Scientist: The surface this nanobody covers is a largely hydrophobic patch of helices, strands and loops near the C-terminal end of the target sequence, which comes from an ATPase of an unclassified Butyrivibrio.

The target is: MTDYFYTRKEQLEKLLSKYEFEACKLPDGTLAIYNNGARCYHHTKTKEGKSTRSYIPKENYDLVRKLARKTLLLDNIRDAKNELAAIKAYLKVRKKCRYNDILSKNSPYLQFLSPQFAWLDDDGYESNPNHPEALIIKAPKGQFVRSKSEAIIAYALFENHLSYQYEAKQIIDNIIVYPDFSIRHPGNGKTYIWEHFGLADQITYQNSMTSKIRNYINAGYVPGDNLILTFETKDCPLDISYVHTLIQYHFGPFENRI

The starting nanobody is: EVQLLESGGGEVQPGGSLRLSCAASGFTLSPVSMSWYRQAPGKQREWVSVIYPGGFTLYAESVKGRFTISRDNAKNTLYLQMSSLRAEDTAVYYCTSVVPPAGGGGRAGNYWGQGTLVTVKP

Backbone model:
């Protein structure tokens, strides 16, 4: 729910910028239409603010089309501004909601709620010790990750108030793995794994990737359910909007989340 | 309107082959992952295979090496080529996808086709 409104807000802001730019290219003034289109007039104002009205003859029908388009565009701008204002008011009210405060790490309510709401530790877990020099991209919670795509996923998880651990040690069928993200599902309390593979089209990387995925599948993780996989190739980069789609689908509003 | 329509099911002898199709409408296949699931009578629905944007594919261990998932983006169609079929492959086969919201009005949804029956005779 909240992700829809953030996405819609950004869409409306971009749309308004486009509409306002287009409106600046169209003629000054407005169109007045009489007798169901039989007579059209161009309303303008002088520099002194005096309103003038000029008949538009049929040979100047292009001006009628431009003024009509401007009227529609200005109406669309008004409508978009009204929707944007409503969304901003909603997000302001929603931001004051104590929902995430009750489920926050230090909430006294957690001890009396279902164990499925327990937070994963933000620190104090063992993380992947390999190549610490590659942890150069800033991520939420004061952490660093190895790629921009991991940061995009981390910020999306953080902004949706999901409990997650980056590269936490897991023991799966007696094999040590470091999933990119281990996520506590707020509706069922289970740990979901999100793996992002940034070099999926490279043959040398594919053997390591498929071996890791096979270990998850053999341990009972199901792709598209509790195993979320994203892949990036040279020709198919990570789609940020699809990251939000996956979060909304897997972790969005749940009947079980009180 | 998002729709998924499976076809290509039927009866086959053990060791036989079938090709399932899933025609998609109301969204474009190429930017999303597409999956096959199956449900045998009286059993839970189980994952079979998935294809991701960029062409990466995964298979359940029970079908690996026998089934091949593919897609034709120009025809907006997902395929499952099944070979070396066994009696335990008898099930209704479903295609599915998590589809982004269309036109800013909808929500992301998990859409399923109505299924196509595959029967492998004992």
């Amino acid at each position: 729910m909240t992700d829809y409104f953030y996405t819609r807000k950004e869409q409306l802001e971009k749309l308004l910028s486009k509409y306002e730019f287009e409106a600046c290219k169209l003629p000054d003034g407005t169109l007045a239409i009489y007798n169901n289109g039989a007579r059209c007039y161009h309303h303008t104002k002088t520099k002194e603010g005096k309103s003038t009205r000029s008949y538009i003859p049929k040979e100047n029908y292009d001006l009628v089309r431009k003024l009509a388009r401007k009227t529609l565009l200005l109406d669309n701008i008004r409508d978009a501004k009204n929707e944007l204002a409503a969304i901003k008011a909603y997000l302001k009210v929603r931001k004051k909601c104590r929902y995430n405060d009750i489920l926050s790490k230090n909430s006294p309510y957690l001890q009396f709620l279902s164990p499925q709401f327990a937070w994963l530790d933000d620190d104090g877990y063992e993380s992947n010790p390999n190549h610490p020099e590659a942890l150069i991209i800033k991520a939420p919670k004061g952490q660093f990750v190895r790629s921009k795509s991991e940061a995009i996923i981390a910020y999306a998880l953080f902004e949706n108030h999901l409990s997650y651990q980056y590269e936490a040690k897991q023991i799966i069928d007696n094999i040590i793995v470091y999933p990119d993200f281990s996520i506590r599902h707020p509706g069922n309390g289970k740990t979901y794994i999100w793996e992002h593979f940034g070099l999926a089209d490279q043959i040398t990387y594919q053997n390591s990737m498929t071996s890791k995925i096979r270990n998850y599948i053999n341990a009972g993780y199901v792709p598209g359910d509790n195993l979320i996989l994203t892949f990036e190739t040279k020709d198919c980069p990570l789609d940020i909007s699809y990251v939000h789609t996956l979060i909304q689908y897997h972790f969005g509003p749940f009947e079980n989340r009180i | 309107e998002v729709q998924l329509l499976e076809s290509g099911g039927g009866e086959v002898q053990p060791g036989g082959s079938l090709r399932l199709s899933c025609a998609a409408s109301g969204f474009t296949l190429s930017p999303v992952s597409m999956s096959w699931y199956r449900q045998a009578p009286g059993k839970q629905r189980e994952w079979v295979s998935v294809i991701y944007p960029g062409g990466f594919t995964l298979y359940a261990e029970s079908v690996k090496g026998r089934f091949t998932i593919s897609r034709d983006n120009a025809k907006n169609t997902l395929y499952l080529q099944m070979s070396s079929l066994r009696a335990e492959d008898t099930a209704v086969y479903y295609c599915t996808s998590v589809v982004p919201p269309a036109g800013g009005g909808g929500r992301a949804g998990n859409y399923w086709g109505q299924g196509t029956l595959v029967t492998v005779k004992p």

How do they meet?

Colleague: Every structure here is predicted, and every verdict on binding is computed from those structures rather than measured. Numbering is sequential along each chain, with no antibody scheme. The binder's W47, Y52, F56 and L58 cover target residues M209, I213, I217, V222, P223, L229 and F231. Its CDR1 and CDR3 loops meet the target helix bearing Y242, T245 and Y249.

Scientist: What does S33T+F56S do to the starting design?

Colleague: S33 in CDR1 grazes the target's Y242, while F56 in CDR2 lies against M209, I213 and F231. The design is strongly disfavored by the calculation, which cannot place the binder reliably. Trading a large aromatic ring for a small polar group probably leaves that hydrophobic patch uncovered, though T33 may contribute too. Neither substitution is kept.

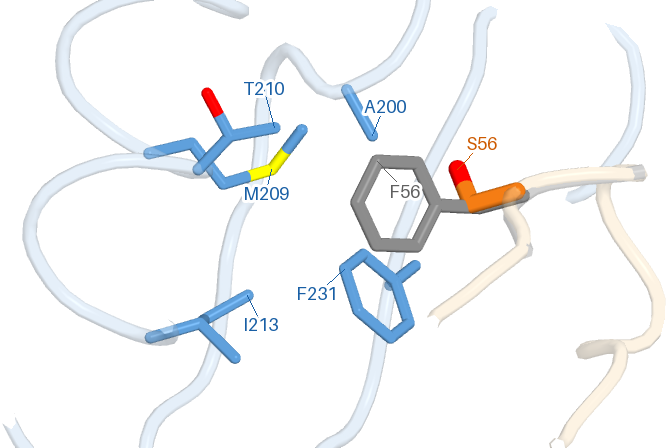
F56S, overlaid on the earlier pose near target M209, I213 and F231, with the old side chain gray, the new one orange and target residues blue. These views use one predicted model apiece and draw its polar contacts as dashes; the text counts only contacts that most of the models share.

Scientist: And N110L?

Colleague: N110 in CDR3 rests against the target's Y249 and hydrogen-bonds to it. With leucine, computed binding goes up, making this the best design so far. L110 loses the hydrogen bond but stays against the ring, and the binder's P100 gains contact with the target's T245. Nonpolar contact seems to more than repay the lost bond in this setting.

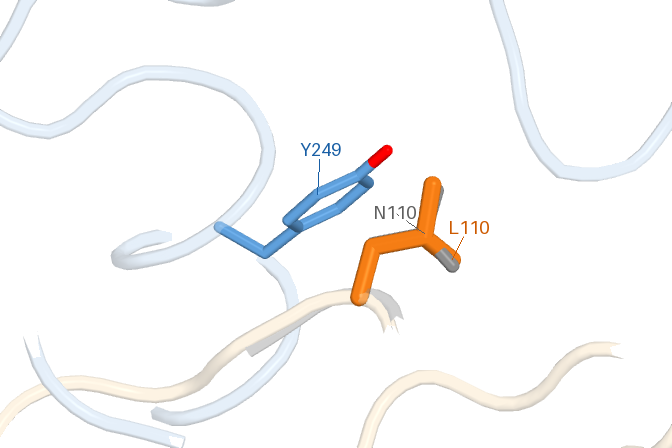
N110L beside target Y249, with the old binder overlaid on the new pose.

Scientist: With L110 in place, how does R107W fare?

Colleague: R107 in CDR3 only brushes the target's T2, D3, Q248, G252 and P253. Tryptophan comes out behind in the prediction. It settles against the target's M1, which may be a poor exchange for a flexible, positively charged side chain near the acidic D3.

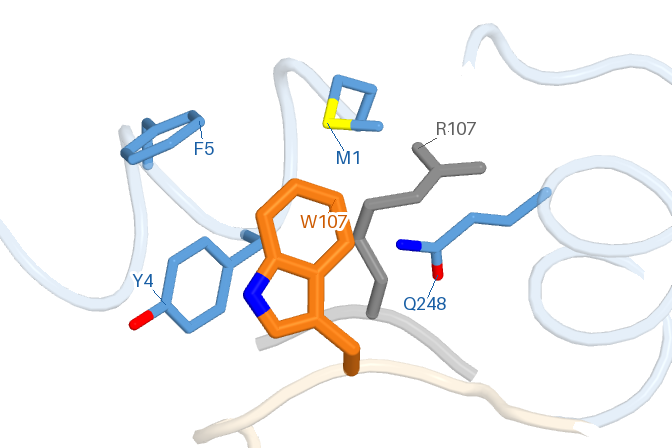
R107W near target M1, Y4, F5 and Q248, with the old binder overlaid on the new pose.

Scientist: What about R107I+Y111F?

Colleague: R107 has those same light contacts, and Y111, also in CDR3, has no consistent partner. The modelled interaction gets weaker. I107 meets the target's F254, F111 still has no lasting contact, and the binder's L58 picks up the target's I217. These gains don't explain the decline. Both hydrophobic replacements of R107 lose ground, hinting that its charge is useful, although Y111F complicates this comparison.

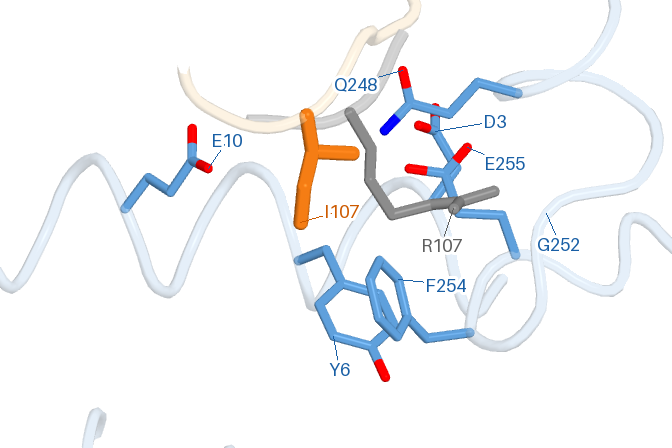
R107I among target D3, Q248, F254 and E255.

Scientist: How does P53G+A108P compare?

Colleague: P53 in CDR2 skims the target's C236, and A108 in CDR3 sits against T245. Computed binding goes down, and the binder's position is too uncertain to assign new contacts. Glycine loosens a backbone while proline restricts it, so either could disturb the shape of its loop.

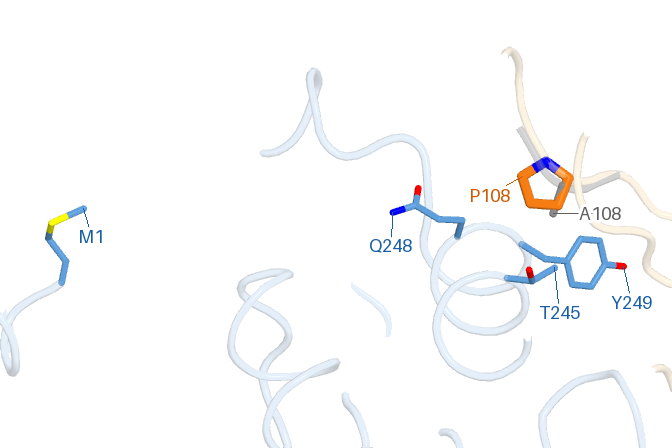
A108P near target T245, Q248 and Y249.

Scientist: Suppose the substitutions are Y52I+Y111L.

Colleague: Y52 in CDR2 lies across the target's strand residues L229 and F231, whereas Y111 makes no regular contact. This pair is predicted to destabilize the complex, and no dependable arrangement emerges. Isoleucine is hydrophobic, but its branched shape may not replace a flat ring here. An effect of Y111L cannot be excluded.

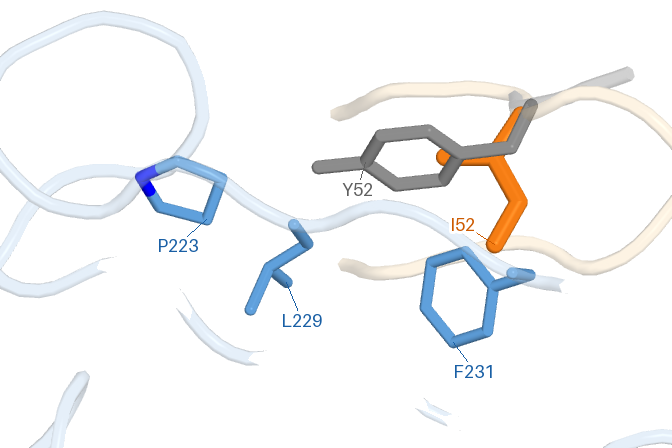
Y52I, overlaid on the earlier pose near target P223, L229 and F231.

Scientist: What happens with V32N+L58P?

Colleague: V32 in CDR1 contacts the target's Y242, and L58 in CDR2 now touches both I213 and P223. The design comes out far behind in the prediction, with no trustworthy placement. Asparagine puts a polar amide at a nonpolar contact, while proline shortens the side chain and constrains the backbone. Either could account for the loss.

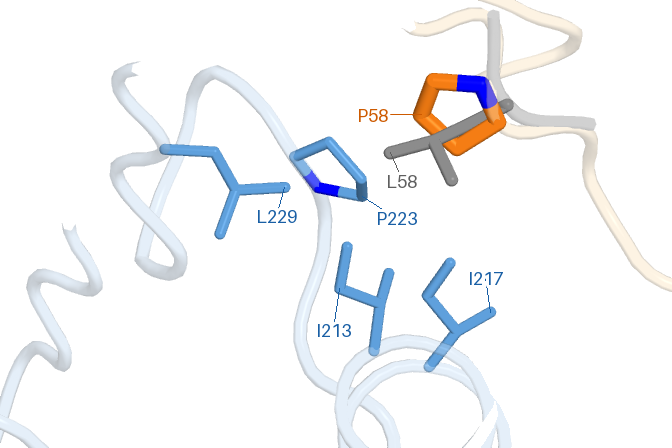
L58P, overlaid on the earlier pose near target I213, I217, P223 and L229.

Scientist: And V32H+V99G?

Colleague: V32 again starts against the target's Y242, and V99 in CDR3 just reaches T245. Computed binding goes down sharply, leaving the new contacts uncertain. Histidine may be too large or polar beside Y242, or glycine may make CDR3 too flexible.

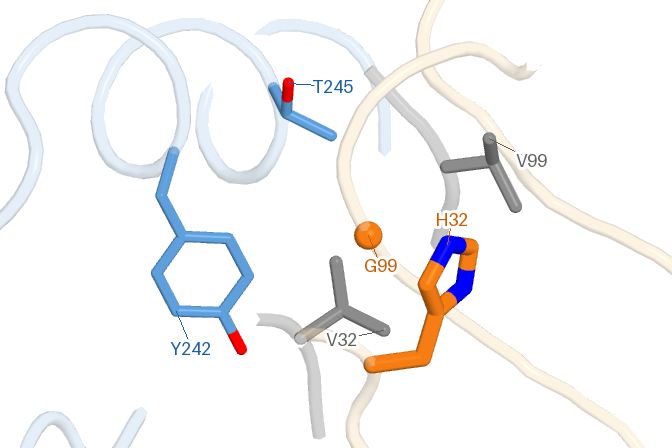
V32H+V99G near target Y242 and T245.

Scientist: Where does V32P+G109K rank?

Colleague: This changes the same valine against the target's Y242, plus a CDR3 glycine with no persistent contact. It is disfavored by the calculation. P32 still meets Y242, and K109 finds no stable partner, so the contacts don't explain the result. Altered backbone preferences in either loop are a possibility.

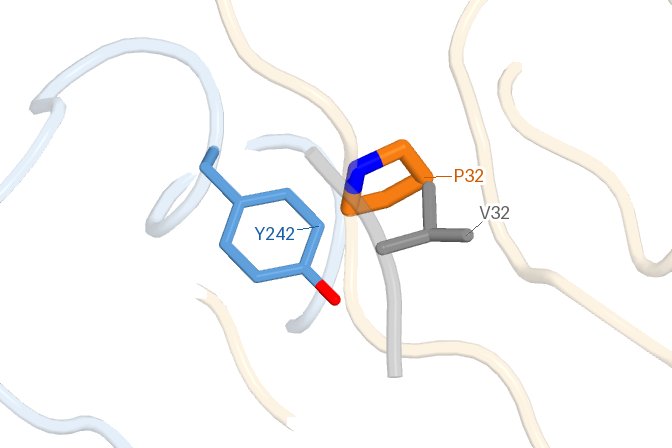
V32P beside target Y242.

Scientist: What does L58S do alone?

Colleague: L58 nestles against the target's I213 and P223. With serine, the modelled interaction gets much weaker, and the binder has no convincing docked position. As a single substitution, this points directly to position 58, where serine is probably too short and polar to cover the hydrophobic surface.

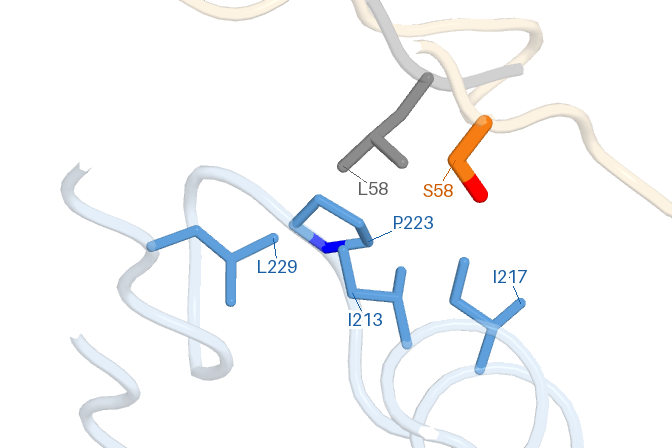
L58S near target I213, I217, P223 and L229.

Scientist: How about P101A?

Colleague: P101 in CDR3 makes glancing contact with the target's T245 and Q248. Computed binding is essentially unchanged. A101 has no sustained contact, suggesting that the proline adds little to the interface. The N110L variant remains the best design so far.

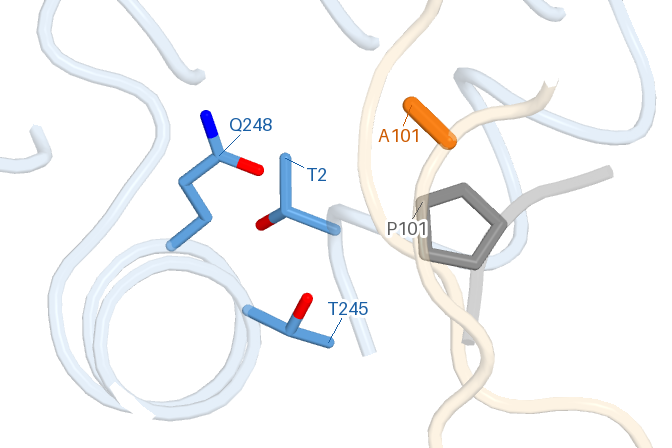
P101A near target T2, T245 and Q248.

Scientist: What comes of P31K+V98I?

Colleague: P31 in CDR1 lightly touches the target's Y242, and V98 in CDR3 leans on Y249. The pair is favored by the calculation and becomes the best design so far. K31 still only grazes Y242. I98 keeps Y249, reaches L246, and makes a backbone hydrogen bond to Y242 that V98 also makes in the starting design. Isoleucine's extra carbon plausibly fills space along the helix, but neither substitution is assessed alone.

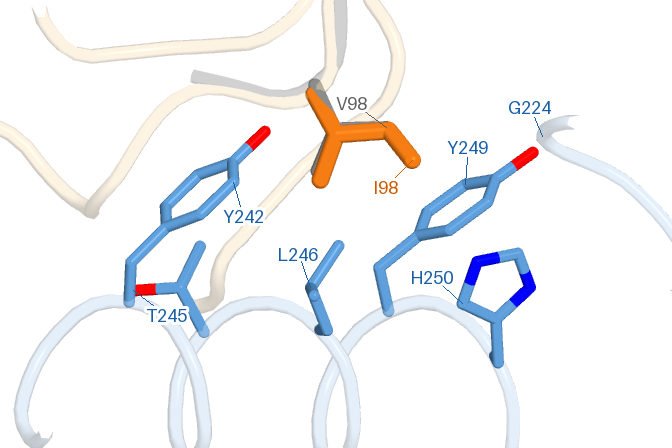
V98I among target Y242, T245, L246 and Y249.

Scientist: Building on that, what about S33M+L110N?

Colleague: At this point S33 has a backbone hydrogen bond to the target's Y242, and L110 rests on Y249. The design comes out far ahead in the prediction, and both substitutions carry forward. M33 keeps the backbone bond and extends to the target's G224, while the restored N110 both touches Y249 and hydrogen-bonds to it. Methionine's reach is a tempting explanation, since leucine is preferred at 110 in the earlier comparison. However, the surrounding sequence now differs, so the credit belongs to the pair.

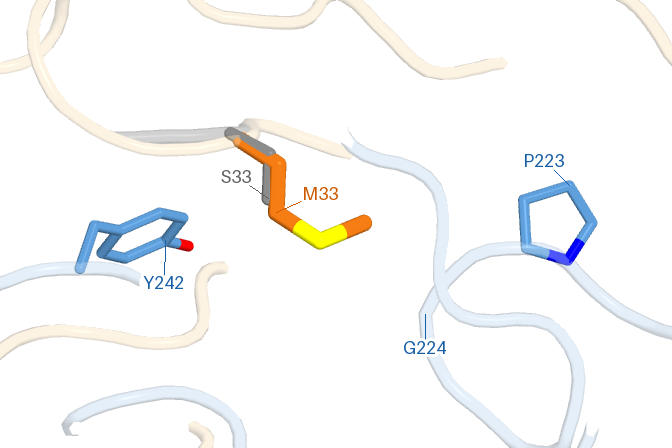
S33M near target P223, G224 and Y242.

Scientist: And Y52R on that design?

Colleague: Y52 still covers the target's L229 and F231. Arginine is predicted to destabilize the complex greatly, and the binding geometry becomes unclear. It probably brings a charge onto a nonpolar surface while removing a well-fitting ring. Y52 stays.

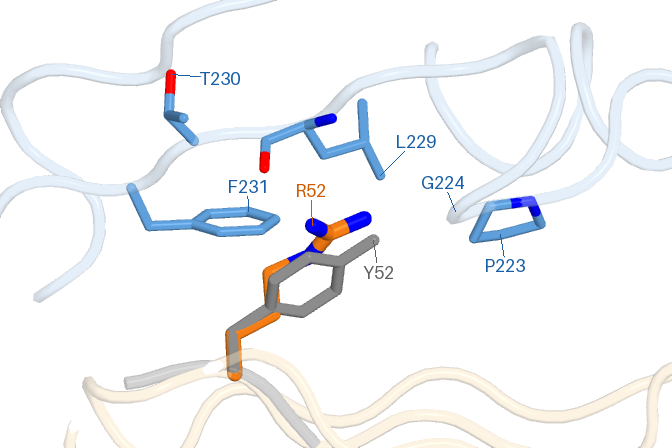
Y52R, overlaid on the earlier pose near target P223, L229 and F231.

Scientist: Which design ranks highest overall?

Colleague: The one carrying P31K+S33M+V98I, with position 110 back at asparagine. Its computed binding is far stronger than the starting design's, and its interface is predicted with confidence.

Its sequence is: EVQLLESGGGEVQPGGSLRLSCAASGFTLSKVMMSWYRQAPGKQREWVSVIYPGGFTLYAESVKGRFTISRDNAKNTLYLQMSSLRAEDTAVYYCTSIVPPAGGGGRAGNYWGQGTLVTVKP

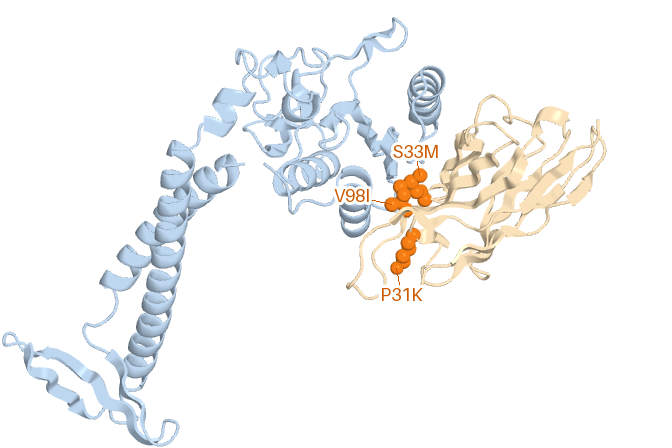
The final complex, with the target pale blue, the binder pale orange and the side chains of P31K+S33M+V98I as orange spheres.

Scientist: So what does this target want from a binder?

Colleague: The predictions favor broad hydrophobic coverage from CDR2 and the nearby framework. That means aromatic Y52 over the target's L229 and F231, aromatic F56 over M209, I213 and F231, and aliphatic L58 against I213. Single substitutions support positions 52 and 58 most directly. The binder's W47 covers I217, V222 and P223, though no design varies it.

Along the target's helix from Y242 to Y249, the predictions favor nonpolar side chains backed by hydrogen bonds. The binder's V32 meets Y242, while M33 and I98 bond to it through the backbone and reach G224 and L246 respectively. The evidence for these positions comes from paired substitutions. Binder position 110 accommodates leucine or asparagine against Y249. At the rim, arginine is preferred at 107, and in the final model it forms a salt bridge with the target's E255.

The calculations argue against small polar or charged residues on the hydrophobic face of CDR2, and against hydrophobic replacements for R107. They also suggest caution with new glycines or prolines in the binding loops, since every design introducing one falls behind in the prediction, though always alongside another substitution.